# Mutating an antibody Fv against a PadR domain

The starting design was an antibody Fv seated against a mostly helical face of a bacterial PadR N-terminal domain-containing transcription regulator, with its heavy chain making nearly all the contacts. Every structure and binding outcome described here was computed, and none came from an assay.

Target sequence: MPKEYLGEFEELVLTLVAALQEDAYGAAITDEIENRLKREVNLSAVHVTLYRLQDKGFIKSALGGATGERGGRRKRIYTVTSAGMAMLRAMKEARLDLWKMIPQLKTSGA

Starting Fv: VH: QVQLQESGPGLVKPSETLSLTCTVSGFSVDQALWHWVRQAPGKGLEWLGVIPPGASGLYNTPFTSRLTISVDTSKNQFSLKLSSVTAADTAVYYCARESDYAFDHWGQGTLVTVSS VL: EIVLTQSPDFQSVTPKEKVTITCRASQSVGNKLHWYQQKPDQSPKLLIKHASQLQSGIPSRFSGSGSGTDFTLTINSLEAEDAATYYCQQTDSDPVTFGQGTKLEIK

Here is the predicted structure of the unmutated complex.
């Protein structure tokens, strides 16, 4: 079990790296946060978080192929490491355990 | 062994642009977060901003209109430009590397005096 | 912006005594609180990261504790070379902020 869980924004960014697969780059992650959570975020703040997650060993990156969306320039693509996936599973399990403790939301066999 | 060294003019005239460079050795500038921090004489530490590789800097609110942080990977350097300086910008300026959320390596600092 | 308030601002201490410096955050920073030592005309030096992780090369008389909003730096048996200004720093939320500093002097 990890000694420390991630903060809310770190967990969000790590989740999106895992979810976006080969399309996990800073601007795409930023767009997903804004579109799904209706939450304004600074692209540079996302990049700061990506490098912190990389420094912790939860993600890694490489330059990908050029796309028209970036004017033909290469972009840095992030992937989740095995340690990063283990962190995501641990945080998910911890939240589900706490979710089960909410009396108003308890259901039989759930 | 990671080492950081600030360089630039020690004296800048009011209304001009303060320009500093941090030269990094022993580590690649595109593999970490790099910060600028300053300290006015006799005062505490003030965070200016951070540059992630491949993106614009993230700046402390009072500086968003005047501050630019940039990276030159070919020289393994990152730089600070602070425009429209006043005497209030007189300080020792430090560059720093972030590792695991903490600033584990600092330059020696360079005093910049803003004076006519 | 998270405000870090250190206590005391200044302390004059006899060698070999225990010194305690506190840092209080205006909201929780988890364990993303770090301690630095700054001697006159020197750059800050990282002592402790993540509230309690002593850095390599730092004497074991230094220790840190706390989480959330209340943090403590302790120097067990003060040495003369520990006269310096000490800063706490949070890196949980942007902007990065520092405490106002605690200056220790030797009596």
């Amino acid at each position: 079990m990890p000694k420390e869980y991630l903060g809310e924004f770190e967990e969000l960014v790590l989740t999106l790296v895992a979810a976006l697969q080969e399309d996990a780059y800073g601007a795409a992650i930023t767009d997903e946060i804004e579109n799904r959570l209706k939450r304004e975020v600074n692209l540079s703040a996302v990049h700061v978080t990506l490098y912190r997650l990389q420094d912790k060993g939860f993600i890694k990156s490489a330059l990908g192929g050029a796309t028209g969306e970036r004017g033909g320039r290469r972009k840095r693509i992030y992937t989740v490491t095995s340690a990063g996936m283990a962190m995501l599973r641990a945080m998910k399990e911890a939240r589900l355990d706490l979710w089960k403790m909410i009396p108003q939301l308890k259901t039989s066999g759930a | 062994q990671v080492q950081l060294q600030e360089s630039g003019p020690g004296l800048v005239k009011p209304s001009e642009t303060l320009s500093l460079t941090c030269t990094v050795s022993g580590f690649s500038v595109d593999q970490a977060l790099w910060h600028w921090v300053r300290q006015a004489p006799g005062k505490g530490l003030e965070w200016l901003g951070v540059i992630p590789p491949g993106a614009s800097g993230l700046y402390n609110t009072p500086f968003t209109s005047r501050l630019t942080i940039s990276v030159d990977t070919s020289k393994n350097q990152f730089s600070l430009k602070l425009s429209s300086v006043t005497a209030a910008d007189t300080a020792v300026y430090y560059c720093a590397r972030e590792s695991d959320y903490a600033f584990d390596h600092w330059g020696q600092g360079t005093l910049v005096t803003v004076s006519s | 912006e998270i405000v870090l308030t250190q206590s005391p601002d200044f302390q004059s201490v006899t060698p070999k005594e225990k010194v305690t410096i506190t840092c209080r955050a205006s909201q929780s920073v988890g364990n993303k609180l770090h301690w630095y030592q700054q001697k006159p005309d020197q750059s800050p030096k990282l002592l402790i990261k993540h509230a309690s992780q002593l850095q390599s090369g730092i004497p074991s008389r230094f220790s840190g504790s706390g989480s959330g909003t209340d943090f403590t730096l302790t120097i067990n048996s003060l040495e003369a070379e520990d006269a310096a200004t000490y800063y706490c720093q949070q890196t949980d939320s942007d902007p990065v902020t520092f405490g106002q500093g605690t200056k220790l002097e030797i009596k």

Binder residues carry H: for the heavy chain or L: for the light chain, and target residues have no prefix. Numbering is sequential along each chain.

In CDR-H1, H:L33 lay against V48, Y51 and R52. CDR-H2 followed the same helix, with H:P52 on H47 and V48, H:P53 on Y51, H:A55 on H47 and H:L58 on N42 and A45, while H:S56 made a backbone hydrogen bond to S44. In CDR-H3, H:E98 formed a salt bridge with R52, H:D100 made a backbone hydrogen bond to D55, and H:Y101 rested against E10, R52 and K56, hydrogen bonding to E10. The light chain added a hydrogen bond from L:N31 to E4.

Each mutant was built on and compared with the template, meaning the best design up to that point.

## H:P52F

H:P52F was predicted to destabilize the complex severely. The proline had fitted against H47 and V48, and with phenylalanine the Fv could not be placed reliably. Probably the larger ring lacked room, or CDR-H2 needed the proline to hold its shape.

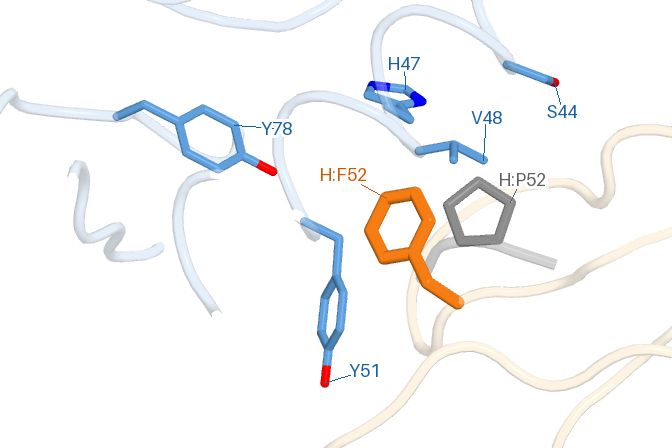
H:P52F near S44, H47, V48, Y51 and Y78, with the old side chain in gray, the new one in orange and target residues in blue. In every panel, a dashed line is a polar contact in that particular model; a bond that most other predictions lack is treated as absent in the text.

## H:E98R

Predicted affinity decreased sharply with H:E98R. The glutamate had paired with R52, and no dependable binding mode emerged without it. Reversing the charge presumably turned an attraction into a repulsion.

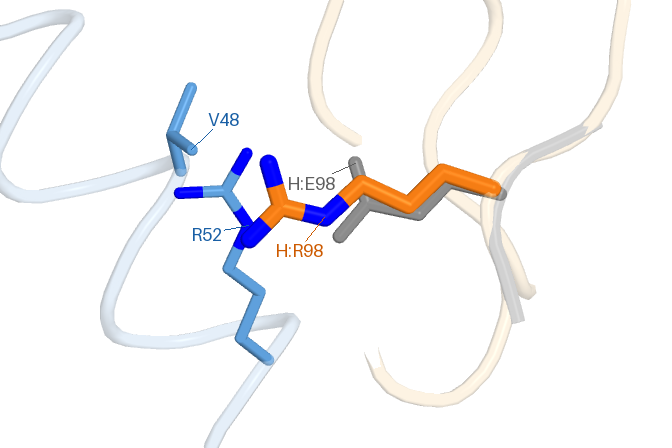
H:E98R laid onto the template's pose, beside V48 and R52.

## H:E98W

H:E98W brought a large decrease in predicted affinity. Tryptophan can stack against arginine, but here it left the docking uncertain. Both replacements removed the salt bridge to R52, which suggested that the negative charge mattered, although both also added bulk.

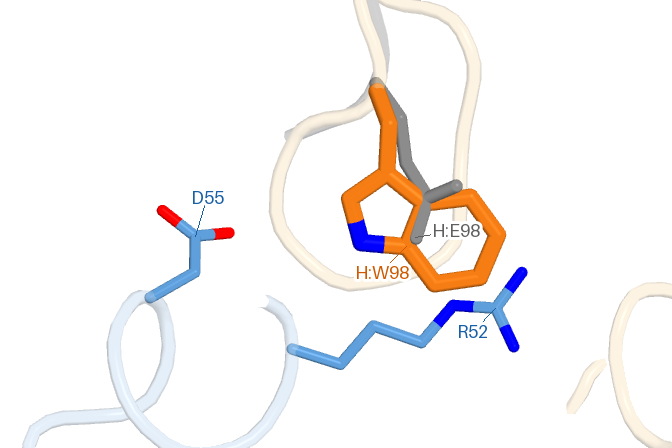
H:E98W superposed on the template's pose, with R52 and D55.

## H:L58S

The H:L58S mutation was predicted to destabilize the complex greatly. Leucine had covered N42 and A45 at the start of the target helix, whereas the serine mutant found no convincing placement. A small polar group probably could not replace that nonpolar surface.

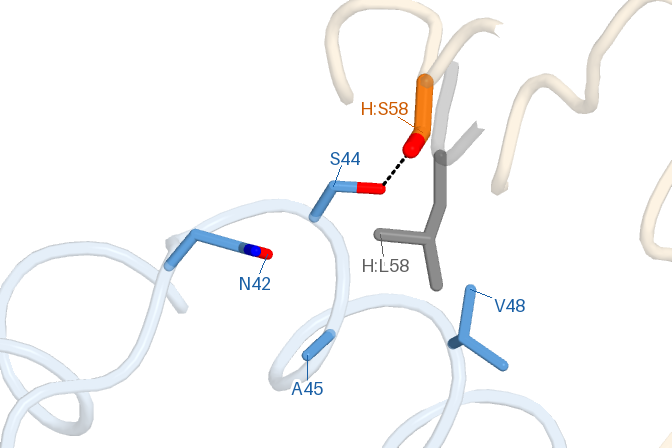
H:L58S with N42, S44, A45 and V48.

## L:D94W

With L:D94W, predicted affinity decreased. This CDR-L3 aspartate had no persistent partner on the target, and tryptophan only grazed V48 and R52. The indole seemed to add bulk without seating well enough to pay for it.

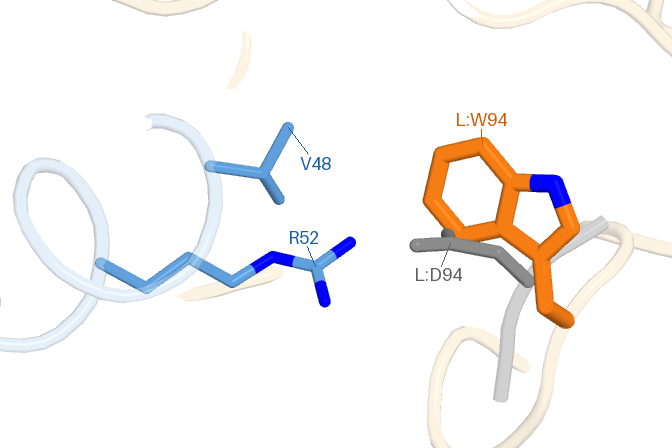
L:D94W beside V48 and R52.

## H:S99P

H:S99P was predicted to destabilize the complex. Serine had brushed D55, and proline made only glancing contact with Y51 and D55. Although H:S56 gained a hydrogen bond to S44, the charge of H:D100 now lay close to that of D55. Proline may have reshaped CDR-H3 enough to push the two acids together.

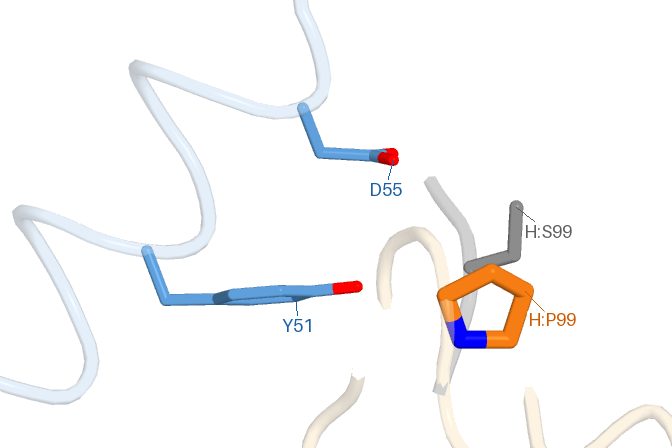
H:S99P near Y51 and D55.

## H:A55F

Predicted affinity increased with H:A55F, and this mutant became the template. Like alanine, phenylalanine lay against H47, but its ring offered the histidine a broader surface, a plausible source of the gain. A backbone hydrogen bond also appeared between H:A32 and Y51.

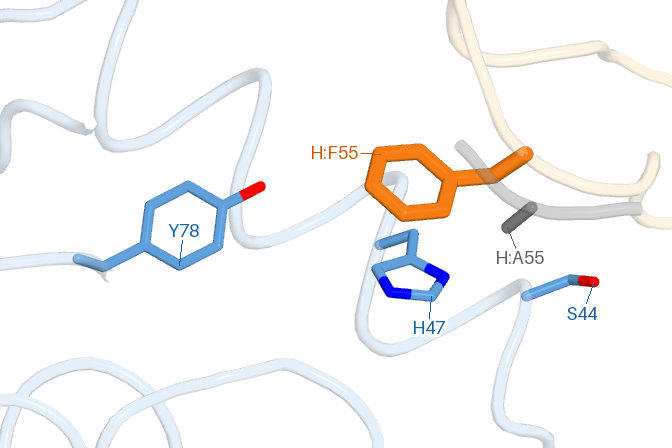
H:A55F with S44, H47 and Y78.

## L:D94F

L:D94F was predicted to stabilize the complex and joined H:A55F in the template. Where aspartate had only skimmed A45, phenylalanine settled onto V48, probably burying more of that hydrophobic side chain. Its ring apparently fitted better than the larger indole, though tryptophan had been tried on an earlier template.

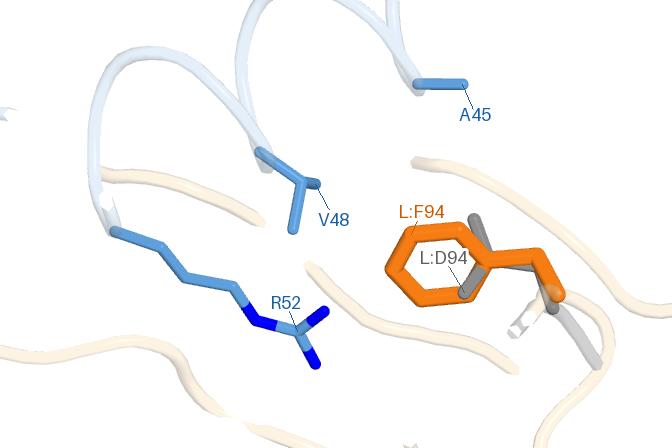
L:D94F beside A45, V48 and R52.

## H:Y101L

A steep decrease in predicted affinity followed H:Y101L. In the template, tyrosine hydrogen bonded to E10 and K56 and leaned against both, as well as R52. With leucine the Fv adopted a different pose, in which this residue met T81. The ring and hydroxyl together seemed to anchor CDR-H3 at the original site.

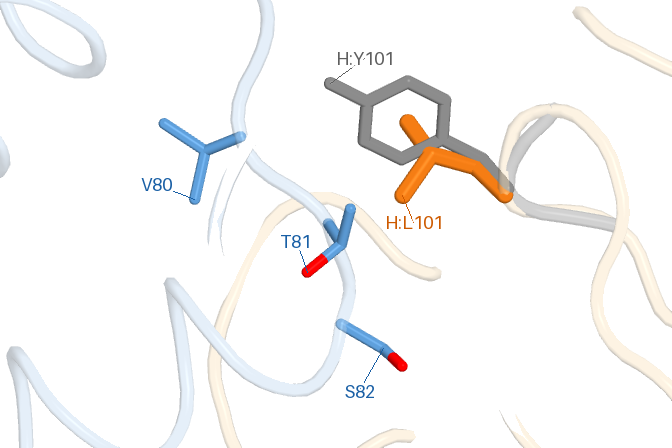
H:Y101L with the old binder laid onto the new pose, near V80, T81 and S82.

## H:V50F

H:V50F was predicted to be strongly destabilizing. Valine had only just reached V48, and enlarging it left no trustworthy model of the complex. Such a light contact need not mean spare room, and the ring may have crowded the target or neighboring binder residues.

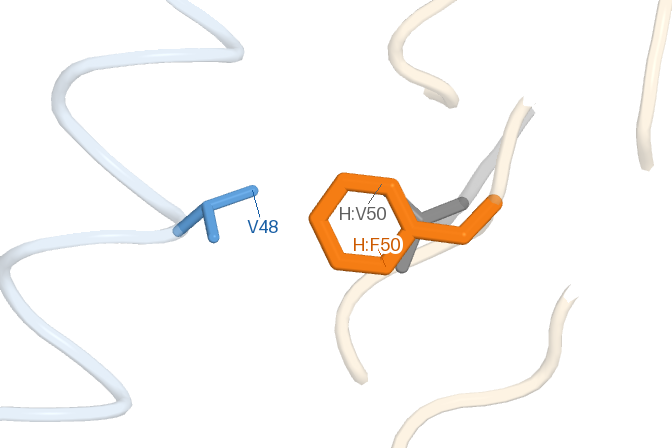
H:V50F next to V48.

## H:S56F

For H:S56F, predicted affinity decreased markedly. Serine had made a backbone hydrogen bond to S44, and the mutant had no well-defined pose. With the loop running so close to the target, a bulky side chain was probably hard to accommodate.

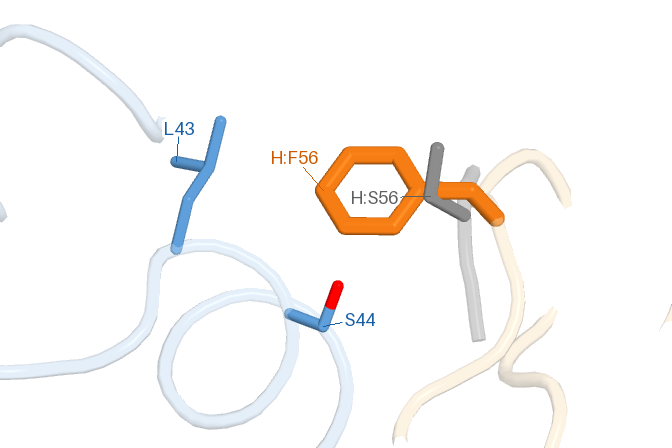
H:S56F placed on the template's pose, beside L43 and S44.

## L:F94V

L:F94V was predicted to destabilize the complex substantially. Phenylalanine had reached V48, but valine kept no lasting contact with the target. Hydrophobicity alone appeared insufficient here, with valine likely too short and tryptophan too large.

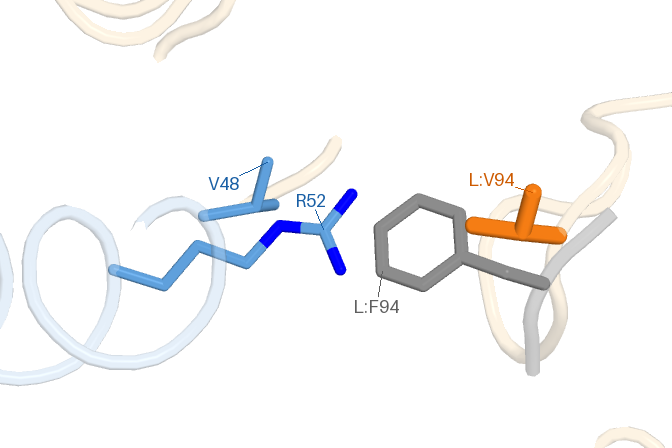
L:F94V with V48 and R52.

## L:N31E

Predicted affinity was essentially unchanged by L:N31E, so the template kept its asparagine. A hydrogen bond to E4 gave way to two neighboring negative charges, while L:K32 gained a salt bridge with E10. The penalty and the gain may have roughly cancelled.

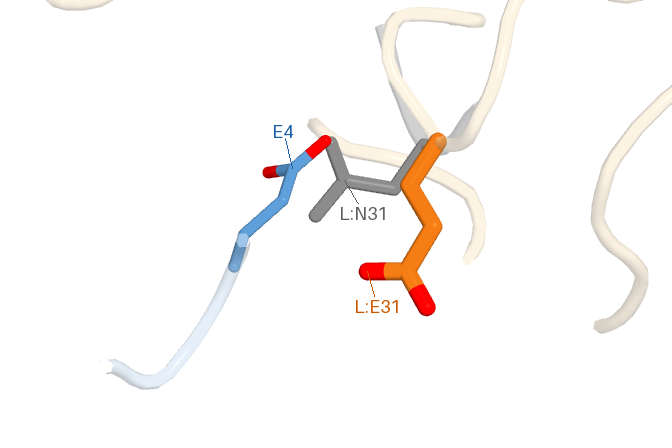
L:N31E beside E4.

## H:L58A

H:L58A decreased predicted affinity. Leucine spanned N42, S44 and A45 in this template, and alanine retained only S44, although L:F94 picked up A45. Together with the serine mutant, this suggested that the position needed leucine's reach and nonpolar bulk.

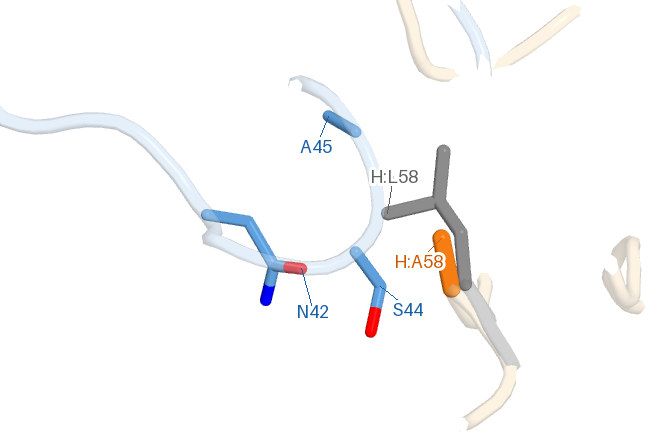
H:L58A near N42, S44 and A45.

## H:F55T

The H:F55T mutation was predicted to destabilize the complex. By now the template's phenylalanine touched R76 as well as H47. Threonine held only H47, and a new hydrogen bond from H:S56 to S44 apparently did not make up for the missing ring.

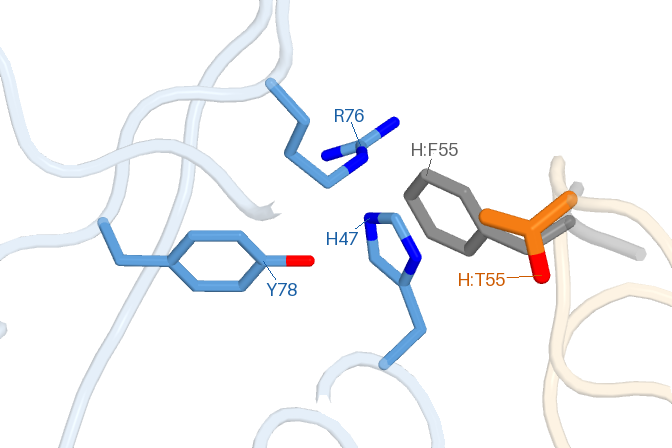
H:F55T with H47, R76 and Y78.

## H:F55L

With H:F55L, the decrease in predicted affinity was large. Leucine also kept H47 and lost R76, while L:T91 gained a backbone hydrogen bond to R52. A flat aromatic face probably suited the histidine and arginine best, but the contacts did not explain why leucine fared worse than threonine.

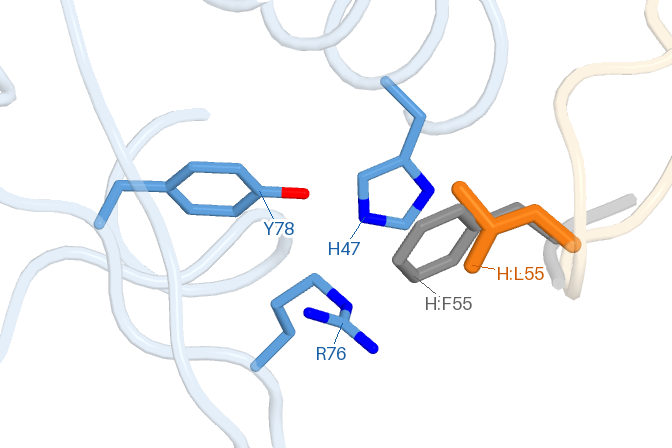
H:F55L beside H47, R76 and Y78.

## L:G30R

L:G30R was predicted to stabilize the complex and was carried into the template. Glycine had made no consistent contact, whereas arginine stretched from CDR-L1 to lie against G7, hydrogen bond to the backbone of Y5 and form a salt bridge with E10. L:T91 also gained a backbone hydrogen bond to R52. These additions seemed to outweigh the nearby positive charge of K56 and the loss of packing between H:L33 and R52 and between H:Y101 and E10.

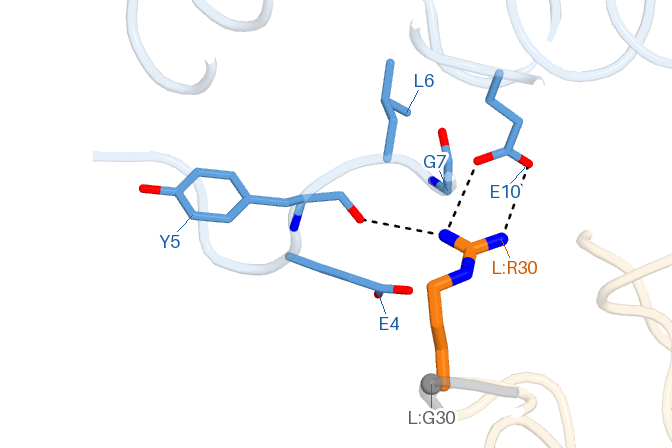
L:G30R with E4, Y5, L6, G7 and E10.

## H:G57R

Predicted affinity decreased greatly with H:G57R. Glycine had made a backbone hydrogen bond to S44, and the arginine mutant could not be docked with any certainty. This turn of CDR-H2 may have required glycine's small size or its backbone freedom.

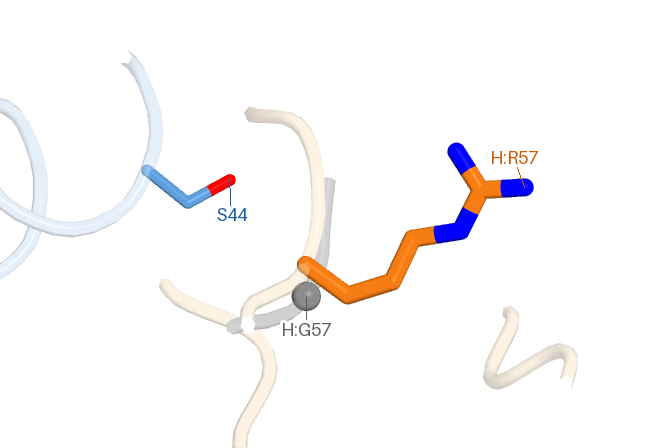
H:G57R next to S44.

## H:A55F/L:G30R/L:D94F

The best design overall was H:A55F/L:G30R/L:D94F, with a confidently modelled interface and a predicted affinity far above that of the starting Fv.

Final Fv: VH: QVQLQESGPGLVKPSETLSLTCTVSGFSVDQALWHWVRQAPGKGLEWLGVIPPGFSGLYNTPFTSRLTISVDTSKNQFSLKLSSVTAADTAVYYCARESDYAFDHWGQGTLVTVSS VL: EIVLTQSPDFQSVTPKEKVTITCRASQSVRNKLHWYQQKPDQSPKLLIKHASQLQSGIPSRFSGSGSGTDFTLTINSLEAEDAATYYCQQTDSFPVTFGQGTKLEIK

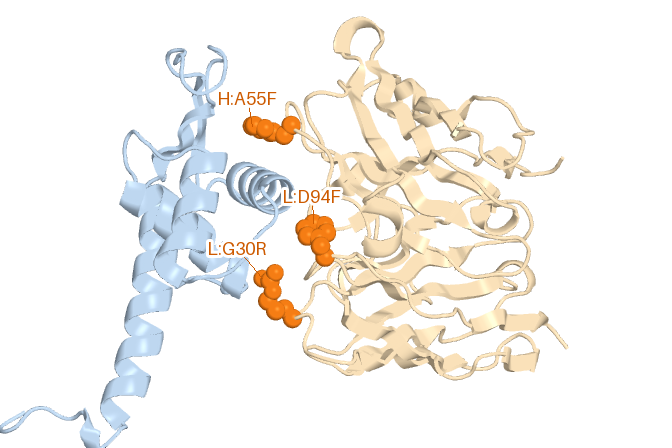
The whole final complex, with the target in pale blue, the binder in pale orange and the side chains of H:A55F/L:G30R/L:D94F as orange spheres.

The predictions favored a binder that covered the target helix around H47, V48 and Y51 with well-fitted nonpolar side chains. H:L33, H:P52 and H:P53 formed that core, and H:L58, which did better than smaller residues, extended it toward N42 and A45. Phenylalanine was the best residue tried both at H:55, against H47 and R76, and at L:94, against V48 and, in the final model, R52.

On the charged side of the site, they favored an acid at H:98 for R52, a tyrosine at H:101 bridging E10 and K56, and an arginine at L:30 reaching E10 and the N-terminal loop. In the final model, L:K32 paired with E4 alongside it.

The changes to avoid, by these predictions, were added bulk at H:50, H:52, H:56 and H:57, proline at H:99, and loss of the H:98 acid or the H:101 tyrosine. Larger side chains paid off only at H:55, L:30 and L:94, where they appeared to have both room and a suitable partner on the target.